User: Which surface of the CRISPR-associated endoribonuclease Cas2, from Candidatus Saccharibacteria, does this 93-residue minibinder cover?

Target: MRMIIFFDLPMTNANERKTYATFRKRLTQEGFVMMQQSVYTKLVLNSTNEKSTHDRIKKIIPENGIVQLLTVTENQFASMEYLAGKYDELSIQNTDRTVIL

Starting binder: MDVLEELEEALSLAVEARREGNYDKEFIKKQARIFFEVLANFGGYPPKARYENFKDNGEVFLEIAKKADPKLYEELKKELEKALEKYKKRYLN

Backbone model:
């Protein structure tokens, strides 16, 4: 299973930017990896890991903004198509530019 | 396996082992090295935001390692610094 978190938090002042940075840091402590800007994913190993992670995430939600959680199966996540900006292909299979292996 | 999936699996295995109180240093070392090697070679957009997030994820491994074995912590700290420097040279310069 994959937990996917989408967030849109205000960043118009210093307190809001600190809240954003704190929330992001707490996500990394829970084992989330940035998939793209403001979209974080975690591979959950079983239903116990999913539930405990969910309960901890609920405790750290910022007061303002939008935070969404979607849990998907591995088959659903693997079905994700990169319709544009195929980062992994460019990063792994460099022919003429920056090589990533 | 997808490059991002390798990063996610290594980190999740380490975090959930910590949650279970399992501090097997050889297991932690294996997962950290997988993560650091992939991190050093995984480009992405935006590269500065990915650098900061990968650094924070890498530090989670250091915190786990420190509790498991202080010698492992010192070893992995050097390896993380090398991996982040490789990333920086490839994607931020």
């Amino acid at each position: 299973m994959r937990m996917i978190i989408f967030f849109d938090l205000p960043m118009t002042n210093a307190n809001e930017r600190k809240t954003y940075a704190t929330f992001r840091k707490r996500l990394t402590q829970e084992g989330f990896v940035m998939m793209q800007q403001s979209v974080y994913t975690k591979l959950v190993l079983n239903s116990t890991n999913e539930k405990s992670t969910h309960d901890r995430i609920k405790k750290i939600i910022p007061e303002n903004g939008i935070v969404q959680l979607l849990t998907v199966t591995e088959n659903q996540f693997a079905s994700m198509e990169y319709l544009a900006g195929k980062y992994d292909e460019l990063s792994i299979q460099n022919t003429d530019r920056t090589v990533i292996l | 396996m997808d490059v991002l999936e390798e990063l996610e699996e290594a980190l999740s295995l380490a975090v959930e082992a910590r949650r279970e109180g399992n501090y097997d240093k050889e297991f932690i070392k294996k997962q950290a090295r997988i993560f650091f090697e992939v991190l050093a070679n995984f480009g992405g957009y935006p590269p500065k935001a990915r650098y900061e997030n990968f650094k924070d994820n890498g530090e989670v491994f250091l915190e786990i390692a420190k509790k498991a074995d202080p010698k492992l912590y010192e070893e992995l700290k050097k390896e993380l610094e090398k991996a982040l420097e490789k990333y920086k040279k490839r994607y931020l310069n």

Reply: It covers strand residues of the target, including R2, M34, Y40 and L43, along with neighbouring helices and loops. Binder helices 1 and 3 make most of the contacts. All structures here are computed, and every verdict on binding comes from a predicted score for the interface, not a measurement.

User: The starting binder is the incumbent, then. What do R18Q and E59R do together?

Reply: Binder R18 in helix 1 hydrogen-bonds to the backbone of target Q29, and E59 in helix 3 grazes target K25. The pair is predicted to impair binding severely, and no reliable pose emerges. Glutamine may fall short of that backbone, or arginine may repel the lysine.

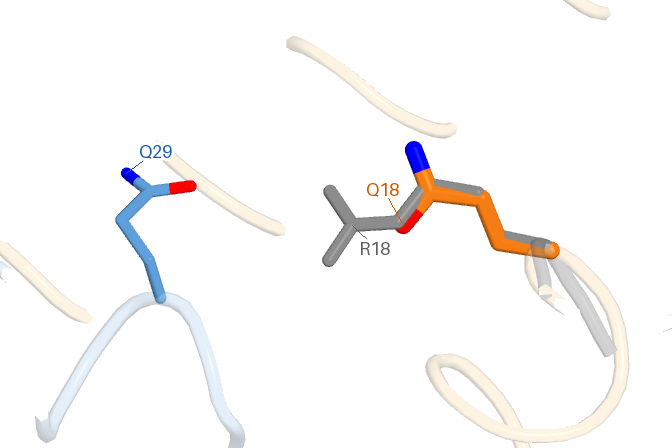
R18Q is overlaid on the earlier pose near target Q29, with the old side chain gray, the new one orange and the target blue. Only one of the repeated predictions is pictured each time, with dashes for its possible hydrogen bonds; only those that persist from model to model count as bonds in the text.

User: What about R50M?

Reply: Binder R50 in helix 3 rests on target M34 and hydrogen-bonds to the backbone of target M34 and M35. This design is far inferior by the score and cannot be placed confidently. Methionine's side chain cannot donate those bonds, which probably explains the loss.

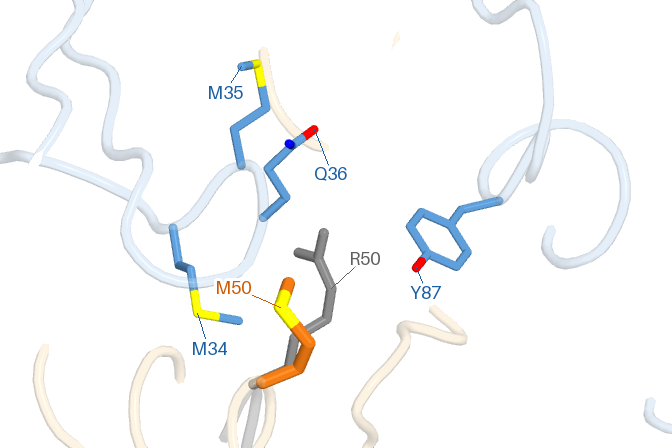
R50M is overlaid on the earlier pose beside target M34, M35, Q36 and Y87.

User: How does N41K fare?

Reply: Binder N41 in helix 2 only brushes target S91. The edit is predicted to be beneficial, giving a new incumbent. The lysine lightly touches target S91, I92 and R97, while binder P46 gains packing against target Q37. These contacts offer no clear explanation.

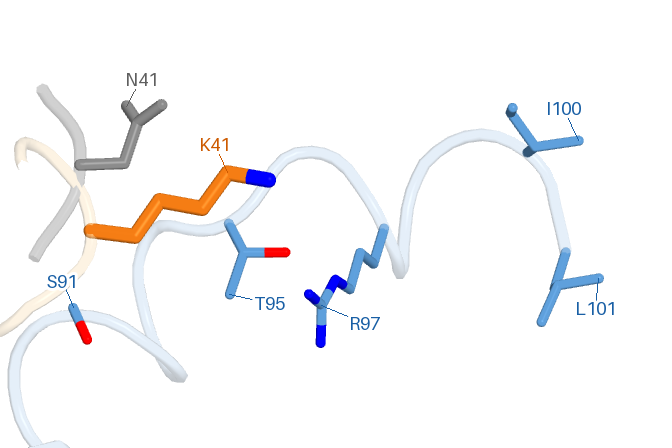
N41K is shown with target S91, T95, R97, I100 and L101.

User: And A49L?

Reply: Binder A49 in helix 3 sits against target M34. The modelled interaction gets much weaker, with no dependable pose. Extra bulk might be awkward in this particular background, but there are no contacts to confirm that.

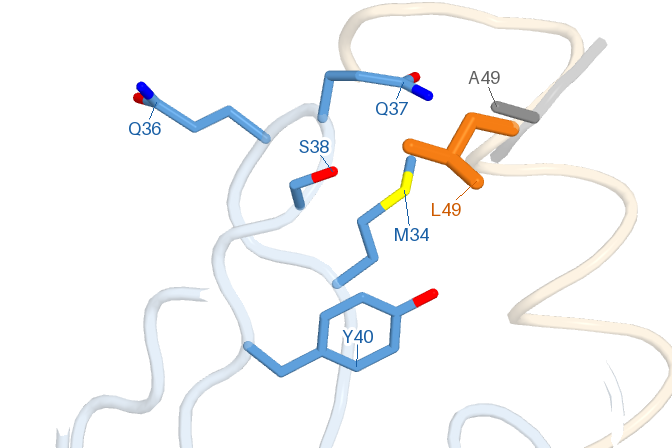
A49L is overlaid on the earlier pose near target M34, Q36, Q37, S38 and Y40.

User: What happens with N57R?

Reply: Binder N57 in helix 3 lies against target T28 and hydrogen-bonds to the backbone of target F32. Arginine is predicted to weaken binding greatly, leaving the placement uncertain. It is probably too long for this close polar contact.

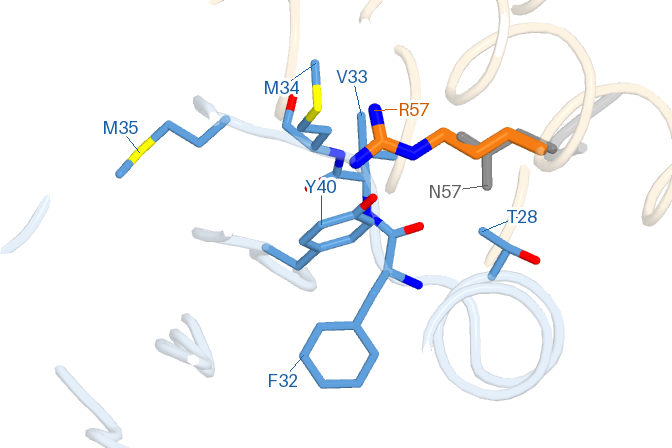
N57R is overlaid on the earlier pose among target T28, F32, V33, M34, M35 and Y40.

User: And R50L with D56Q?

Reply: Binder R50 holds the target backbone at M34 and M35. Binder D56, also in helix 3, forms salt bridges with target R24 and K25 and touches target T28. The pair is predicted to be strongly deleterious and yields no credible pose. Losing either the hydrogen-bond donor or the negative charge could be responsible.

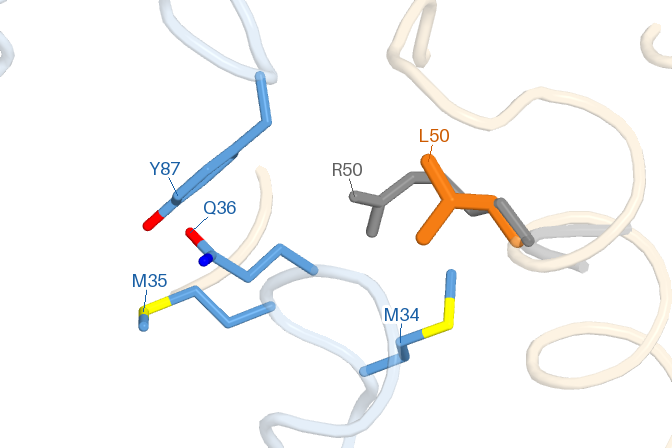
R50L is overlaid on the earlier pose beside target M34, M35, Q36 and Y87.

User: What about D2S with A49L?

Reply: Binder D2, in the opening loop, skims target D88, and binder A49 contacts target M34. This design is superior by the score, so both edits join N41K in the incumbent. The serine has no steady partner, while the leucine lies against target R24 and M34. Removing a negative charge near target D88 may help. Since A49L fares badly without D2S, its effect appears to depend on context, in a way the contacts do not explain.

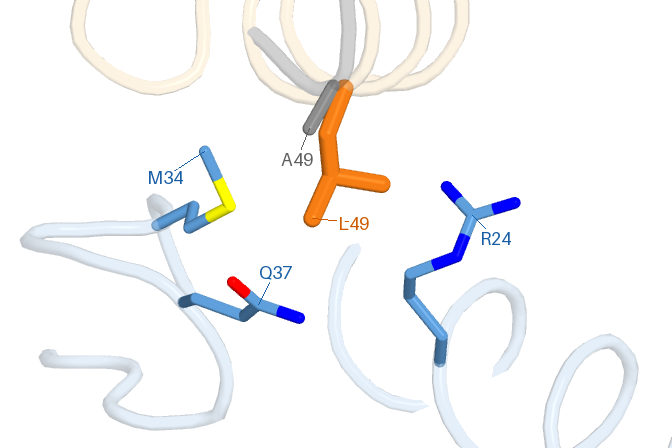
A49L is shown with target R24, M34 and Q37.

User: What does E16K do?

Reply: Binder E16 in helix 1 forms a salt bridge with target K42, hydrogen-bonds to target N49 and touches target L45. Reversing the charge is predicted to impair binding greatly. The lysine keeps only the L45 contact, the pose shifts, and binder L13 loses its packing there. Replacing attraction to target K42 with repulsion is a likely cause.

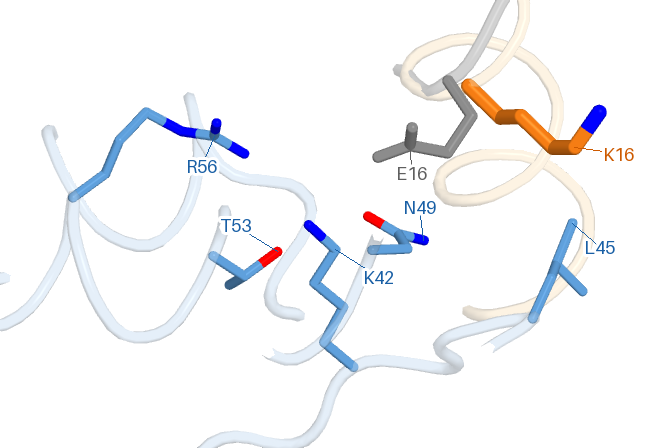
E16K is shown with target K42, L45, N49, T53 and R56.

User: And V15R with K41N?

Reply: Binder V15 in helix 1 lightly touches target Q29, E30, G31 and K42, while binder K41 grazes target L90. The design is far inferior by the score, with no trustworthy pose. Crowding by arginine is plausible, since the starting binder docks with N41, but the effects are not separated.

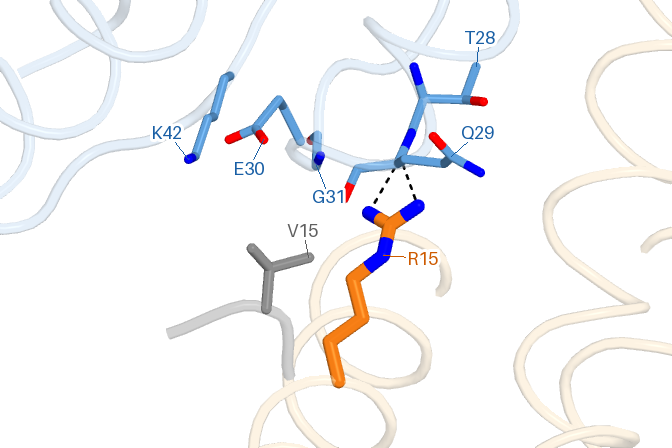
V15R is shown with target T28, Q29, E30, G31 and K42.

User: How does L13W compare?

Reply: Binder L13 in helix 1 rests against target L45. With tryptophan, the modelled interaction gets far weaker and no convincing pose remains. The large ring may not fit where the two leucines meet.

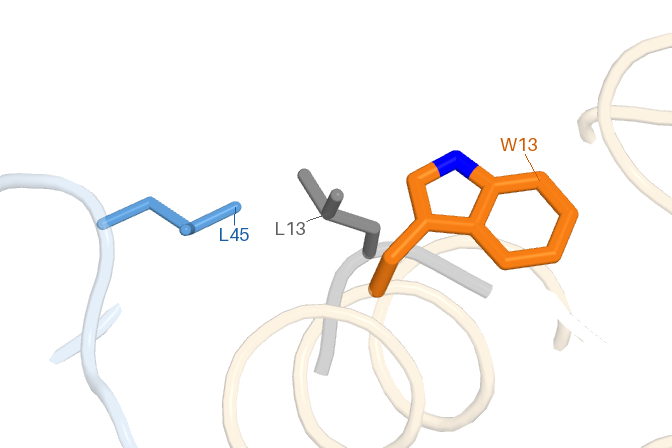
L13W is overlaid on the earlier pose beside target L45.

User: What about E59P?

Reply: Binder E59 makes only glancing contact with target K25. Proline is predicted to weaken binding. It finds no steady partner, the pose shifts, and binder R50 loses its hold on target M34 and M35, although binder E52 and N53 gain contacts with that M34. Proline probably distorts helix 3.

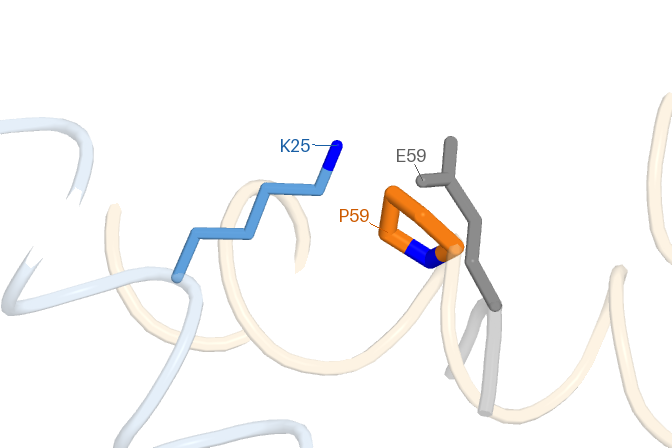
E59P is shown with target K25.

User: And V3K?

Reply: Binder V3, at the start of helix 1, contacts target D88. The edit is predicted to improve binding and is carried into the incumbent. The lysine lies against target L90. Its long chain may reach that leucine better, and its charge may suit this acidic loop, though no salt bridge appears.

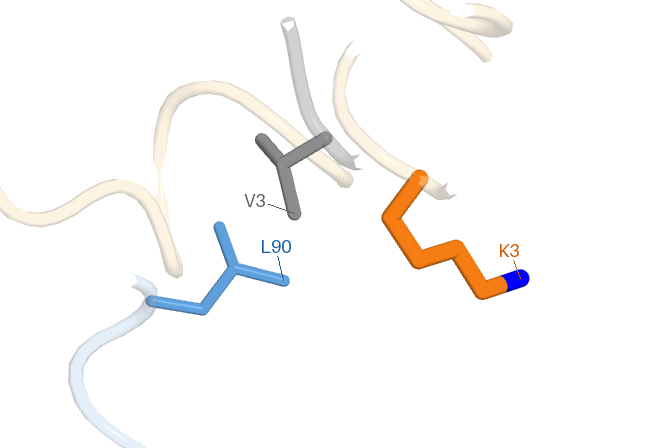
V3K is shown near target L90, with the old binder overlaid on the new pose.

User: What happens with V60H?

Reply: Binder V60 in helix 3 leans on target Q29. Histidine is predicted to be highly deleterious, and the binder has no reliable placement. A larger, more polar ring may fit this contact poorly.

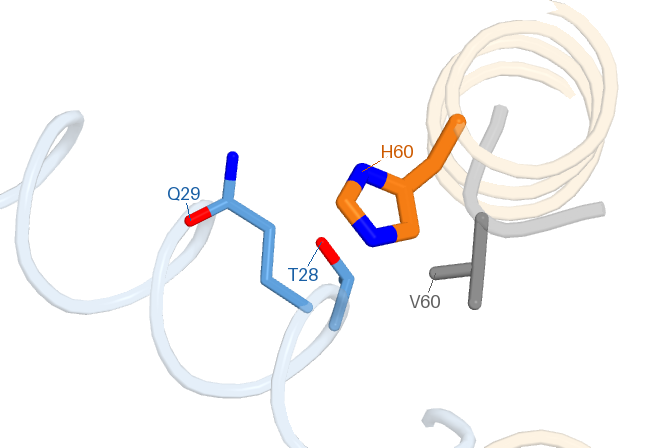
V60H is overlaid on the earlier pose near target T28 and Q29.

User: How does G43Y fare?

Reply: Binder G43, in a loop, makes a backbone-to-backbone hydrogen bond with target E89. The modelled interaction gets much weaker. Tyrosine merely brushes target Y87 and Q93, the bond disappears, and binder F42 loses its packing against target D88. Glycine's flexibility probably lets the two loops pair.

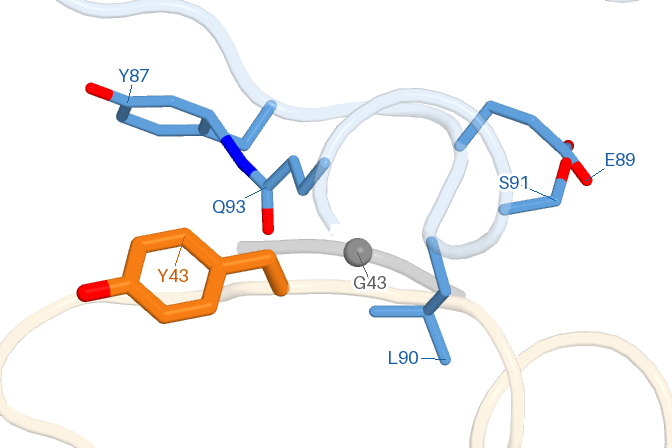
G43Y is shown with target Y87, E89, L90, S91 and Q93.

User: And E8I with E16L?

Reply: Binder E8 in helix 1 forms a salt bridge with target R2, hydrogen-bonds to target Y87 and touches target L43. Binder E16 contacts target L45 and hydrogen-bonds to target N49. The design is far inferior by the score. Isoleucine nestles against target V33, T41, K42, L43 and F77, and leucine keeps target L45, but the polar bonds vanish. Added packing apparently cannot replace them, though neither edit can be blamed alone.

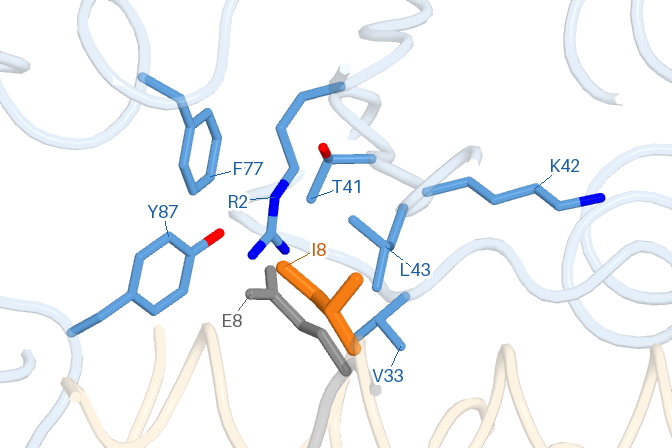
E8I is shown with target R2, V33, T41, K42, L43, F77 and Y87.

User: What does L13K do?

Reply: Binder L13 still rests on target L45. Lysine is predicted to weaken binding sharply. It hardly contacts that leucine, and binder E16 loses its packing there too. A charged side chain seems a poor partner for this hydrophobic spot.

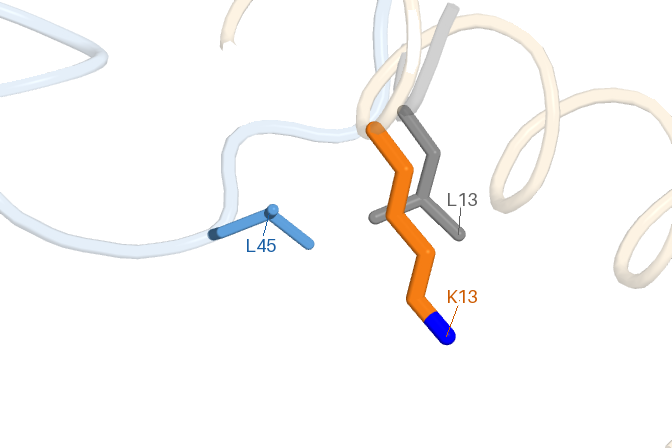
L13K is shown with target L45.

User: What about S12E?

Reply: Binder S12 in helix 1 hydrogen-bonds to the backbone of target L43 and touches target L45. The edit is predicted to be severely deleterious, with no dependable pose. Glutamate is larger and lacks serine's donor hydroxyl, so it probably crowds the backbone without bonding to it.

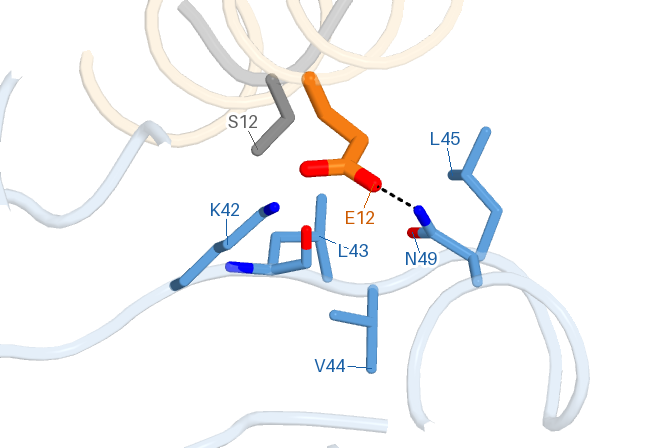
S12E is shown with target K42, L43, V44, L45 and N49.

User: And L13Y?

Reply: This again replaces the binder leucine that meets target L45. Tyrosine is predicted to impair binding greatly, and the pose is unresolved. Together with tryptophan and lysine, it suggests that the site prefers a moderately sized aliphatic side chain.

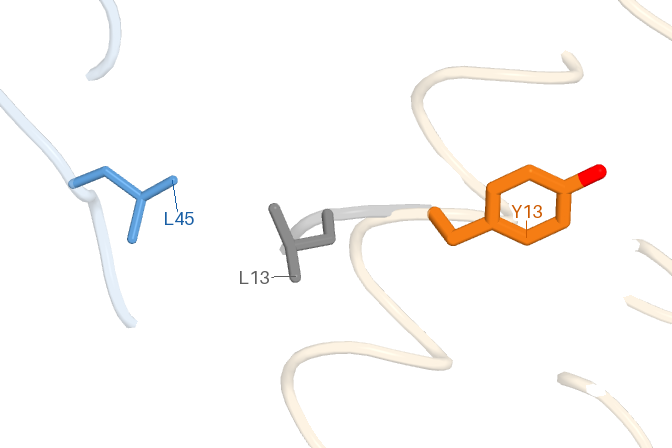
L13Y is shown with target L45.

User: Which design is best overall?

Reply: The incumbent carrying D2S, V3K, N41K and A49L. It is far superior to the start by the score, and its interface is confidently predicted.

Final binder: MSKLEELEEALSLAVEARREGNYDKEFIKKQARIFFEVLAKFGGYPPKLRYENFKDNGEVFLEIAKKADPKLYEELKKELEKALEKYKKRYLN

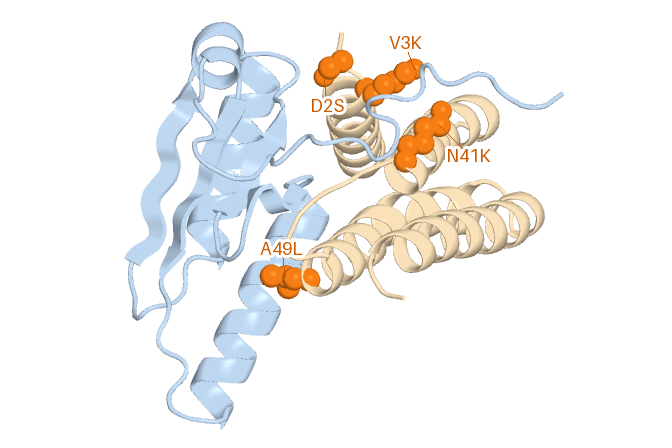
The final complex shows the target in pale blue and the binder in pale orange, with side chains that differ from the start as orange spheres.

User: What does this target want from a binder?

Reply: The predictions favor well-placed polar bonds surrounded by compact packing. On binder helix 1, that means acidic E8 for target R2, small S12 for the backbone of target L43, aliphatic L13 against target L45, and E16 near target K42 and N49.

On helix 3, they favor R50 and N57 bonding to the target backbone and compact V60 against target Q29. Binder R18 and acidic D56 also look useful, though like E8 they change only in paired edits. Binder L49 is favored only alongside S2.

Facing the target loop around D88 to S91, the predictions favor binder lysines at 3 and 41 and glycine at 43. In the final model, binder K41 and G43 both bond to that loop through their backbones.

They disfavor bulkier residues at binder positions 12, 13, 43, 57 and 60, positive charge at 13 or 16, proline within helix 3, and trading polar anchors for hydrophobic side chains.